# Side-chain replacements in a nanobody directed at an AAA family ATPase

The target was an AAA family ATPase from Peptostreptococcaceae.

Target sequence: MSKVIMMCGVCGSGKTTFAKKKEKEGFIRISIDEEMWKLYGARGIDYPNDNYEELSSIVESKLQNDIVNYIKEDKNLVIDFSFWNKSTRKYYKNFLEELGADIQLIYLKIDKETLKKRIESRNKNHDANSQFIDEKTFEMYYNGFEEPKDEGEVVITFFDK

Starting nanobody (numbered sequentially, without an antibody scheme): QVQLVESGGGLVQVGGSLRLSCVVSGSTFRYARVGWYRQAPGKRREMVADILVPVLPDYAGSVKGRFTISRDNAKKTSYLQMNNVKPEDTGVYYCRLEDDDEYWGQGTQVTVSS

Predicted complex (target, then binder):
Amino acid sequence: MSKVIMMCGVCGSGKTTFAKKKEKEGFIRISIDEEMWKLYGARGIDYPNDNYEELSSIVESKLQNDIVNYIKEDKNLVIDFSFWNKSTRKYYKNFLEELGADIQLIYLKIDKETLKKRIESRNKNHDANSQFIDEKTFEMYYNGFEEPKDEGEVVITFFDK
Amino acid sequence: QVQLVESGGGLVQVGGSLRLSCVVSGSTFRYARVGWYRQAPGKRREMVADILVPVLPDYAGSVKGRFTISRDNAKKTSYLQMNNVKPEDTGVYYCRLEDDDEYWGQGTQVTVSS
Repeated sequence: MSKVIMMCGVCGSGKTTFAKKKEKEGFIRISIDEEMWKLYGARGIDYPNDNYEELSSIVESKLQNDIVNYIKEDKNLVIDFSFWNKSTRKYYKNFLEELGADIQLIYLKIDKETLKKRIESRNKNHDANSQFIDEKTFEMYYNGFEEPKDEGEVVITFFDK
Repeated sequence: QVQLVESGGGLVQVGGSLRLSCVVSGSTFRYARVGWYRQAPGKRREMVADILVPVLPDYAGSVKGRFTISRDNAKKTSYLQMNNVKPEDTGVYYCRLEDDDEYWGQGTQVTVSS
């Protein structure tokens, strides 16, 4: 039976860092942002923002096929996707349940001020996981985030620094 | 709001083929389960096929191997390819979309003639 971790949290909460630690423990890390970067490059630079929905749909379908194959191989997974709304989390829970996986939703709950500081520091980097986020965009993401409640989540309010 | 519009129904000879389409508007579509159901006169509406993840379609036993469900998330469209149709395939075919809520199209008639 595969263990599958679904990462949940606002940008800057440490989802990718947490997922990479699980990868070192032998979990296979599945990241839509990294696959998009690998195949198409930087959003808004190497392809237009208007194409993101189409391209991400293609990449997501590919990654879903990979997830099916890994679960058939009894591999443990950590899924580093955007799980910021309830409907997307429900979709993936149903998908993984149909495959017989043991699912854990991990919610990295970090206070707003700490998130802002981490995003400011992260904005200096240039990779798939460090896209620039200005304060207006951060506020939109923070306010639009649908915090999990009664979804079986394990809440983590700190992370190792 | 969410609307489902089926098309592609009509008259088809026994052993022939037909392709149904369901175009969805007012929904993200991508994270919803999409299905095709049918209802013959005097019978209950029955599942024909459904699909949540493109690589994991599910079929009623009576259509397995003859029908293929697919989805194009970019076009918000689901397809039902009906091959080698039989008289018992006659009925109104309904598209169903399910996320937190359930939505149905108005149906498209398929009539299989000898």

All structures and binding effects described here were computed, and none was measured.

## 1. R30→Y

The prediction was that R30→Y, in the binder's CDR1, would make binding weaker. The replacement exchanged a flexible cation for a neutral aromatic ring, but neither design could be placed reliably on the target, so no contact explained the decline. The starting design remained the incumbent.

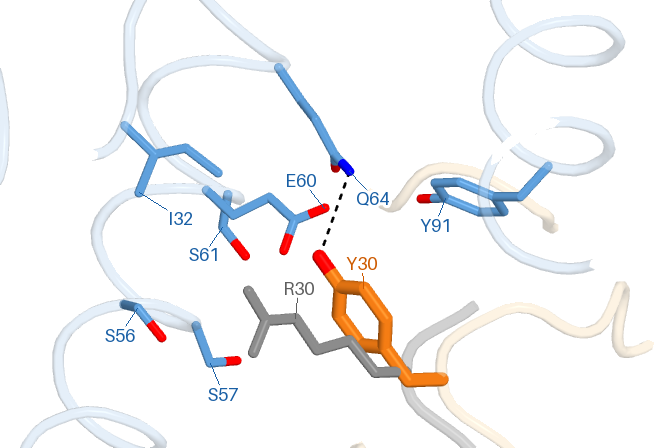
R30→Y near target S56, S57 and E60, with the old side chain in gray, the new one in orange and target residues in blue. Only one of the repeated predictions is pictured each time, with dashes for its possible hydrogen bonds; a bond that most other predictions lack is treated as absent in the text.

## 2. L56→F

L56→F in the binder's CDR2 left predicted binding about as it was. The side chain stayed hydrophobic while becoming aromatic, and the binding orientation remained uncertain. The incumbent was kept.

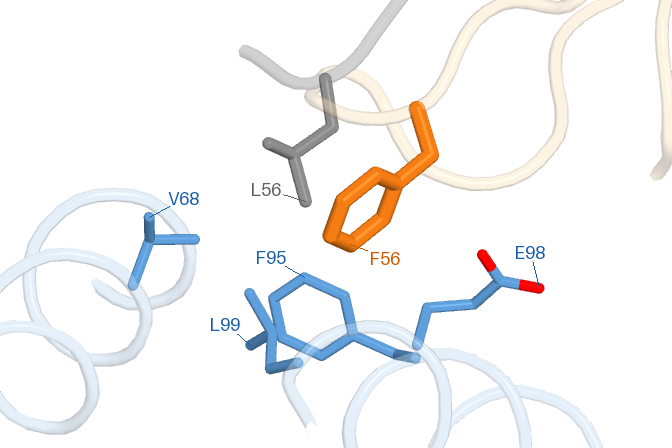
L56→F with target V68, F95 and L99.

## 3. L56→I

The model indicated that L56→I left the interface about as strong as before. Isoleucine merely moves leucine's branch closer to the backbone. With no dependable placement, this was weak evidence of tolerance, and the variant was set aside.

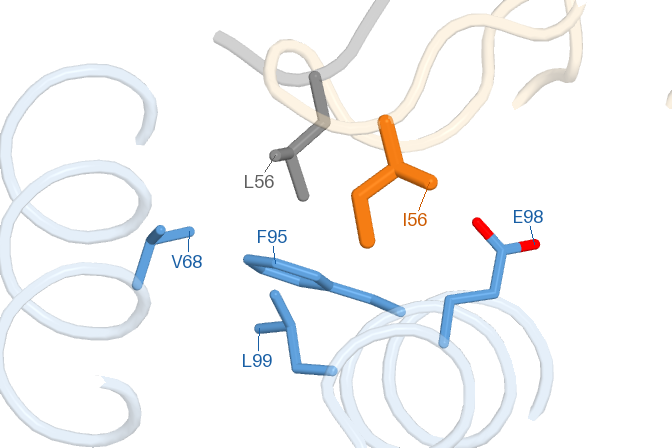
L56→I beside target V68, F95 and L99.

## 4. R33→I

As for R33→I in CDR1, it weakened predicted affinity and was dropped. A positive charge gave way to a branched hydrocarbon, although the unresolved complex did not reveal why this mattered.

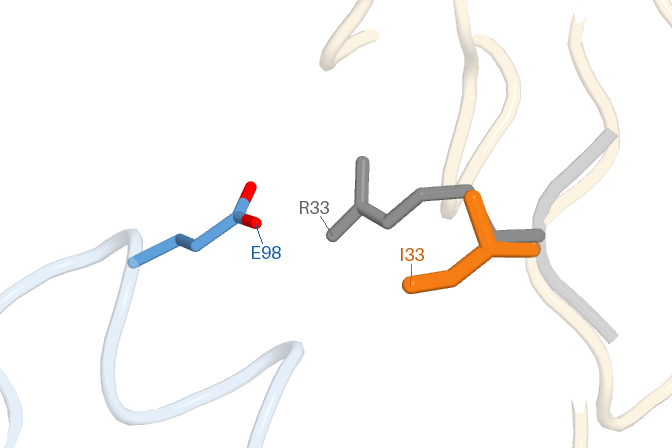
R33→I and target E98.

## 5. L52→N

According to the model, L52→N in CDR2 probably lowered affinity. Asparagine put a polar amide in place of a hydrophobic group, but there were still no trustworthy contacts to compare. Leucine was retained.

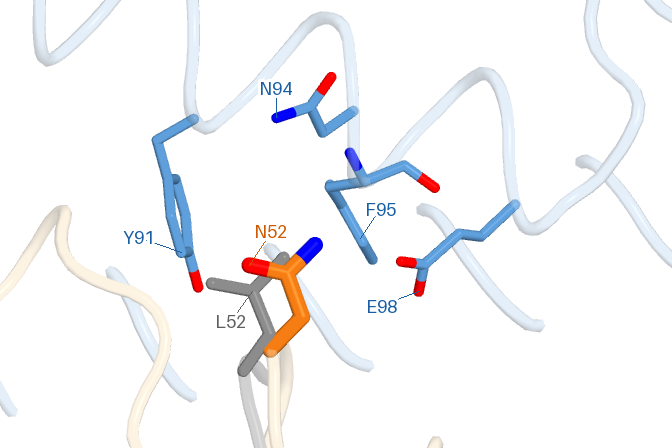
L52→N with target Y91, N94 and F95.

## 6. R33→H

On this prediction, R33→H would weaken binding. Histidine is shorter than arginine and mostly uncharged, so both replacements at this position suggested a role for reach or charge. No settled structure supported that inference, and the incumbent stood.

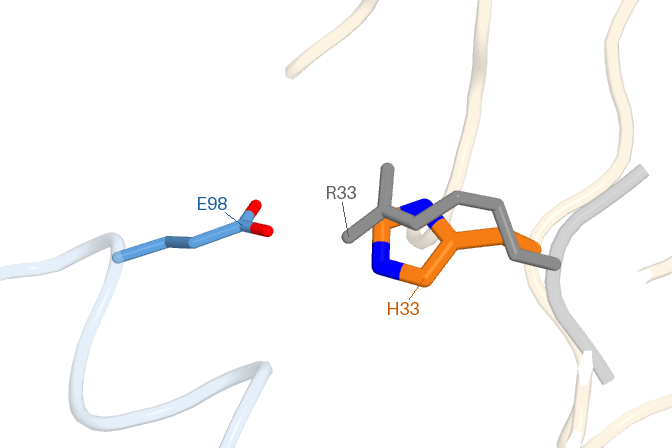
R33→H near target E98.

## 7. Y31→H

Y31→H in the binder's CDR1 strengthened predicted binding, and the variant became the incumbent. With tyrosine, the nanobody had lacked a well-defined position on the target. Histidine now hydrogen-bonded to target E60 and T88 and lay against both, as well as Y91. Its compact ring, whose nitrogens can donate or accept hydrogen bonds, plausibly suited a site combining polar groups with an aromatic surface.

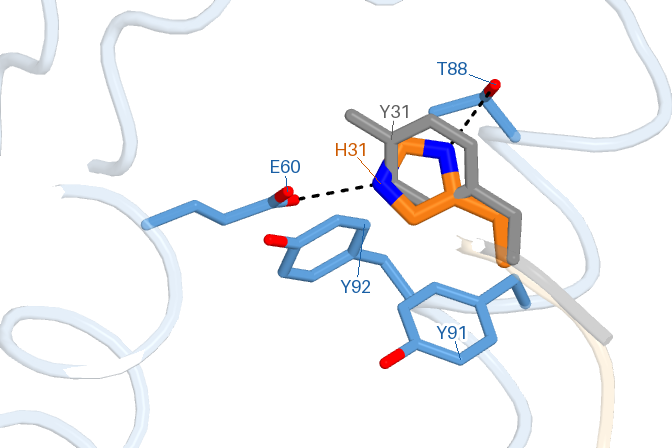
Y31→H among target E60, T88 and Y91.

## 8. D100→M

In the model, D100→M in CDR3 strengthened the interface. Aspartate had formed a salt bridge with target K90, whereas methionine rested against K86, S87 and K90. The binder's D99 also gained a backbone hydrogen bond to K90.

Lysine has a long hydrocarbon stem beneath its charge, and covering such stems, together with the new bond, may have outweighed the lost ion pair. The replacement was carried forward alongside H31.

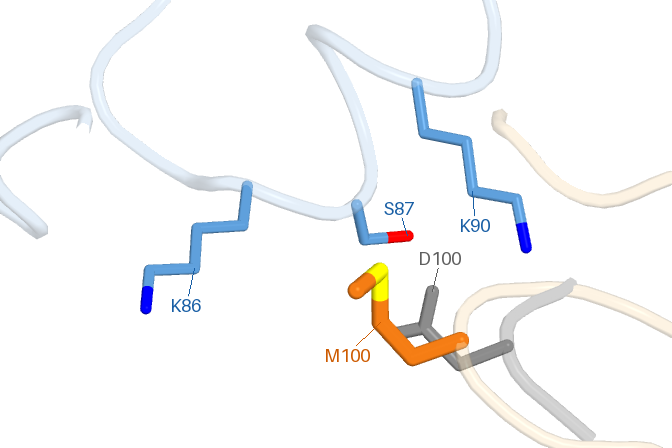
D100→M with target K86, S87 and K90.

## 9. R30→Y

When applied to the updated incumbent, R30→Y greatly weakened predicted affinity and was rejected. Arginine had formed salt bridges with target E53 and E60, hydrogen-bonded to S56 and to the backbones of E53 and S56, and leaned on S57. With tyrosine, the complex could no longer be placed reliably. This acidic helical surface apparently called for arginine's charge and multiple hydrogen-bond donors.

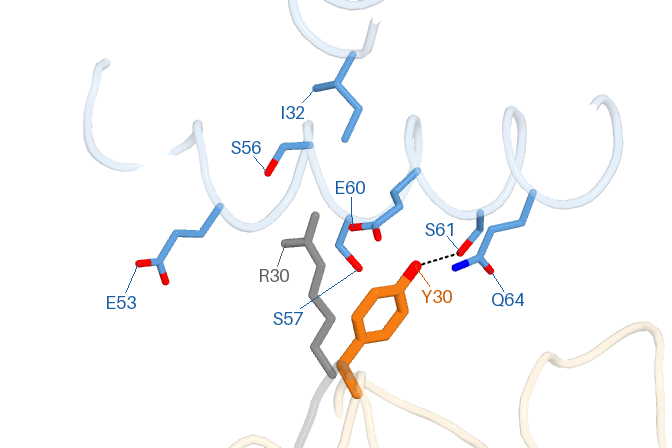
R30→Y near target E53, S56, S57 and E60.

## 10. P54→A

The model suggested that P54→A in CDR2 probably did not alter affinity. Proline had only grazed target S61 and Q64, and alanine made no persistent contact, so little seemed to be lost. The incumbent kept its proline.

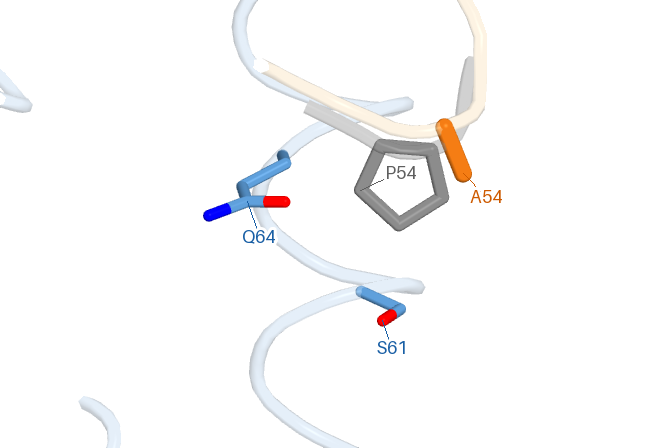
P54→A beside target S61 and Q64.

## 11. L52→T

By this prediction, L52→T would make binding weaker. Leucine had packed against target Y91, N94 and F95, while threonine reached only F95. The backbone hydrogen bond to Y91 survived, and the binder's E98 gained a salt bridge with target K90, yet these apparently did not offset the lost packing. As with asparagine, a polar side chain seemed a poor match, and leucine stayed.

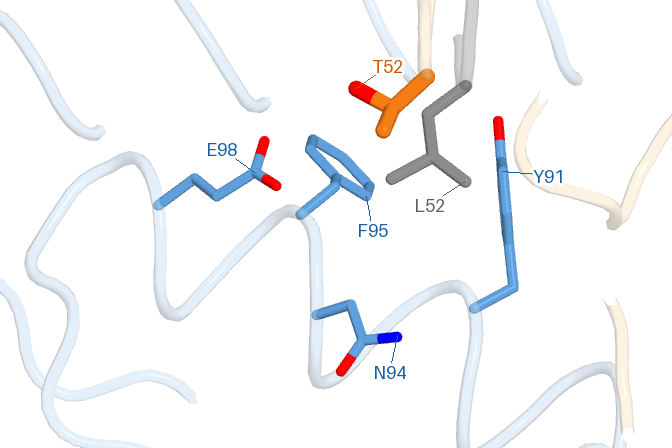
L52→T with target Y91, N94 and F95.

## 12. V55→F

V55→F in the binder's CDR2 weakened computed binding and was not adopted. Valine had touched target N65, and phenylalanine extended to Q64 and V68 as well. Meanwhile, the binder's R30 gained a backbone hydrogen bond to target Y91 but lost its bond to the backbone of S56. The larger ring may have shifted the nanobody enough to cancel any benefit from wider contact.

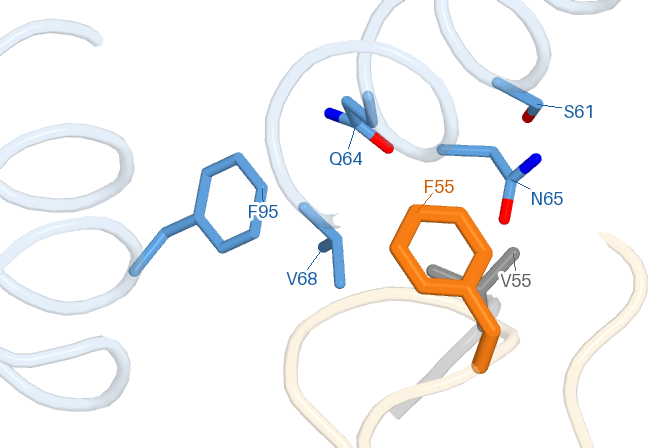
V55→F against target Q64, N65 and V68.

## 13. R30→W

The model found that R30→W severely weakened the interface, and the incumbent was kept. Arginine's network with target E53, S56, S57 and E60 gave way to an uncertain binding orientation. Tryptophan can donate a hydrogen bond but, like tyrosine, has no positive charge to pair with the glutamates, a likely reason for the loss.

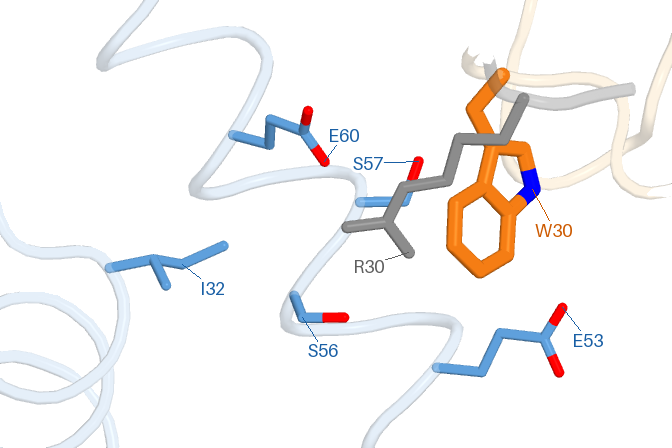
R30→W near target E53, S56, S57 and E60.

## 14. P54→L

With P54→L, predicted affinity fell sharply, and the variant was discarded. Proline had brushed target S61 and Q64, and leucine brushed only S61, a change too small to explain the result. Because alanine had been tolerated, leucine's bulk was a likelier cause than loss of proline's rigidity.

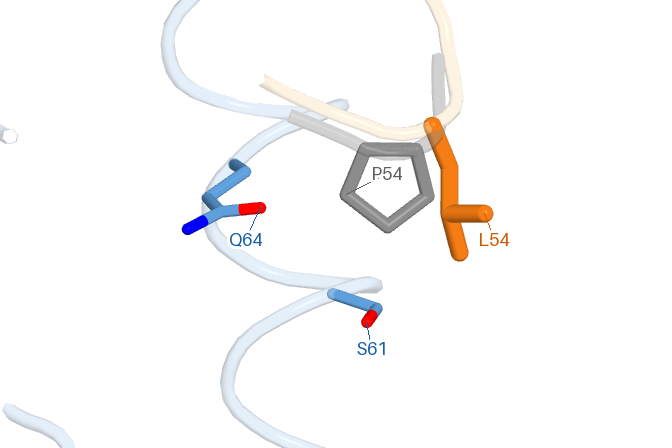
P54→L with target S61 and Q64.

## 15. H31→L

According to the model, H31→L probably lowered affinity by a large margin. Histidine had hydrogen-bonded to target E60 and T88 and packed against Y91, whereas the leucine variant had no dependable placement. Leucine's side chain cannot form these bonds, and the original tyrosine presumably had the wrong geometry for them. Histidine was retained.

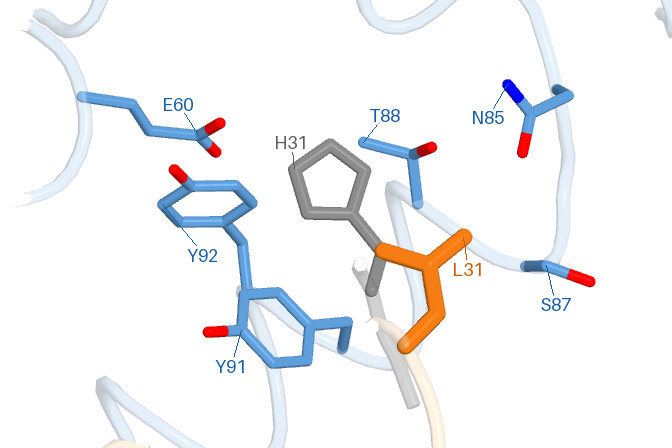
H31→L among target E60, T88 and Y91.

## 16. V53→T

On this prediction, V53→T in CDR2 would weaken binding. The similarly shaped side chains both lay against target Q64, Y91 and F95, so the contacts alone gave no explanation. Burying a hydroxyl beside aromatic rings without a hydrogen-bond partner may have been costly. Valine stayed.

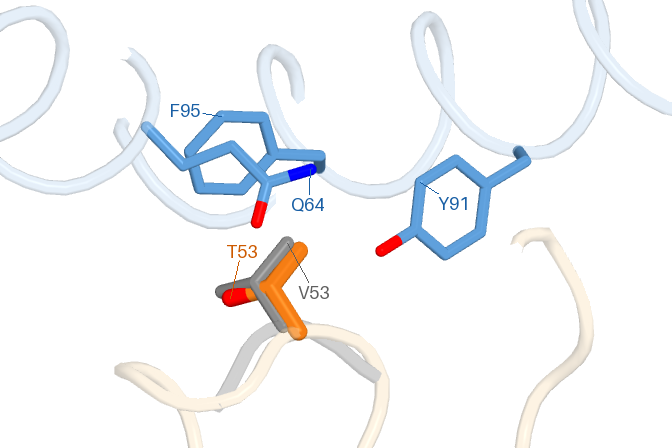
V53→T with target Q64, Y91 and F95.

## 17. D99→N

D99→N in the binder's CDR3 strengthened predicted binding. Asparagine preserved aspartate's backbone hydrogen bond to target K90, added a hydrogen bond to the backbone of S87, and packed against that serine. Unlike a carboxylate, an amide can donate to a backbone carbonyl, which probably accounted for the gain. This variant, retaining H31 and M100, became the incumbent.

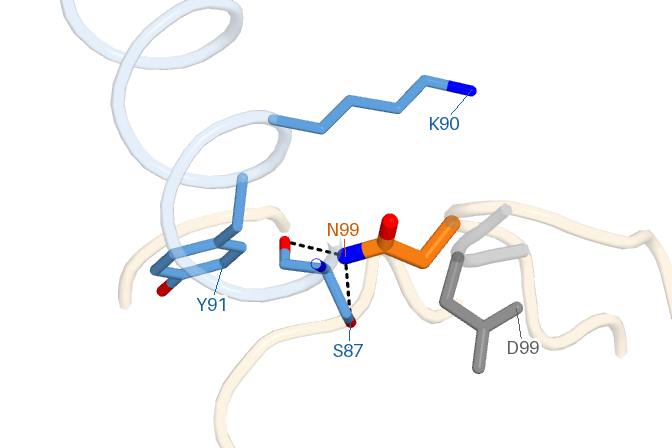
D99→N beside target S87 and K90.

## 18. V53→L

The model indicated that V53→L greatly weakened the interface, and it was rejected. Leucine met target Q64 and F95 just as valine had in the incumbent. However, the binder's R30 lost its hydrogen bonds to the backbones of target E53 and S56, and its V55 lost contact with target N65. The longer side chain may have pushed neighbouring parts of the binder out of position.

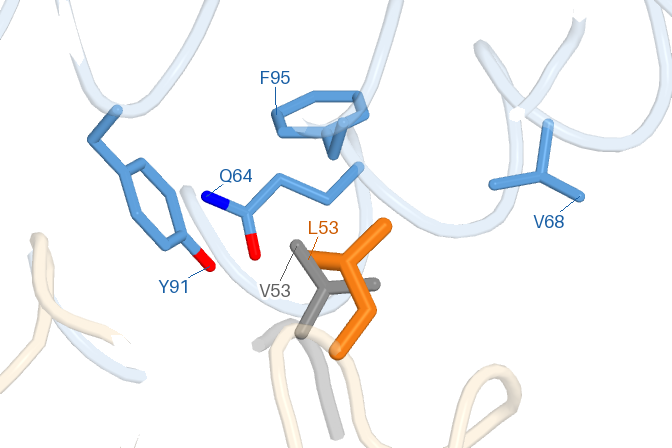
V53→L with target Q64 and F95.

## What the predictions favored at this target

The best design carried Y31→H/D99→N/D100→M. It was predicted to bind far better than the starting nanobody, although its modelled interface was only moderately certain.

Final sequence: QVQLVESGGGLVQVGGSLRLSCVVSGSTFRHARVGWYRQAPGKRREMVADILVPVLPDYAGSVKGRFTISRDNAKKTSYLQMNNVKPEDTGVYYCRLENMDEYWGQGTQVTVSS

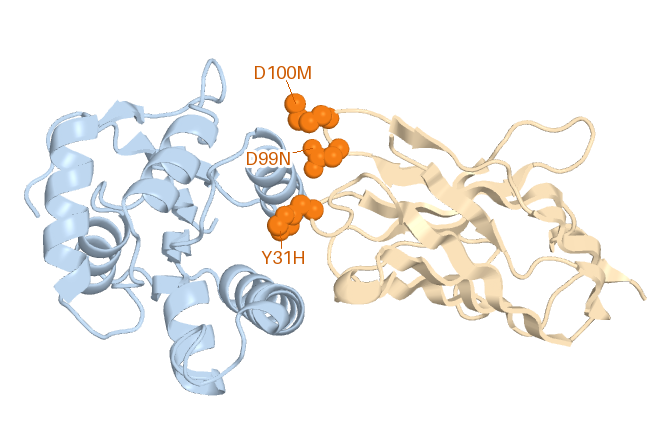
The final complex, with the target in pale blue, the binder in pale orange and the side chains that differ from the start as orange spheres.

In CDR1, the predictions favored arginine at binder position 30, facing target E53 and E60, and histidine at 31, bridging target E60 and T88. The binder's R33 paired with target E98 in the final model, consistent with a preference for positive charge, though its replacements were assessed before a binding orientation emerged.

In CDR2, they favored closely fitted aliphatic side chains: L52 and V53 against the target's Y91 and F95 region, and V55 against target N65. The binder's L56 covered target V68, F95 and L99; its apparent tolerance of other hydrophobic residues also rested on uncertain structures. In CDR3, neutral residues were preferred to aspartates, with an amide at 99 for the target's S87 backbone and methionine at 100 along target K86 and K90.

The predictions argued against aromatic residues at binder position 30, leucine or tyrosine at 31, polar side chains at 52 and 53, and extra bulk at 53, 54 and 55.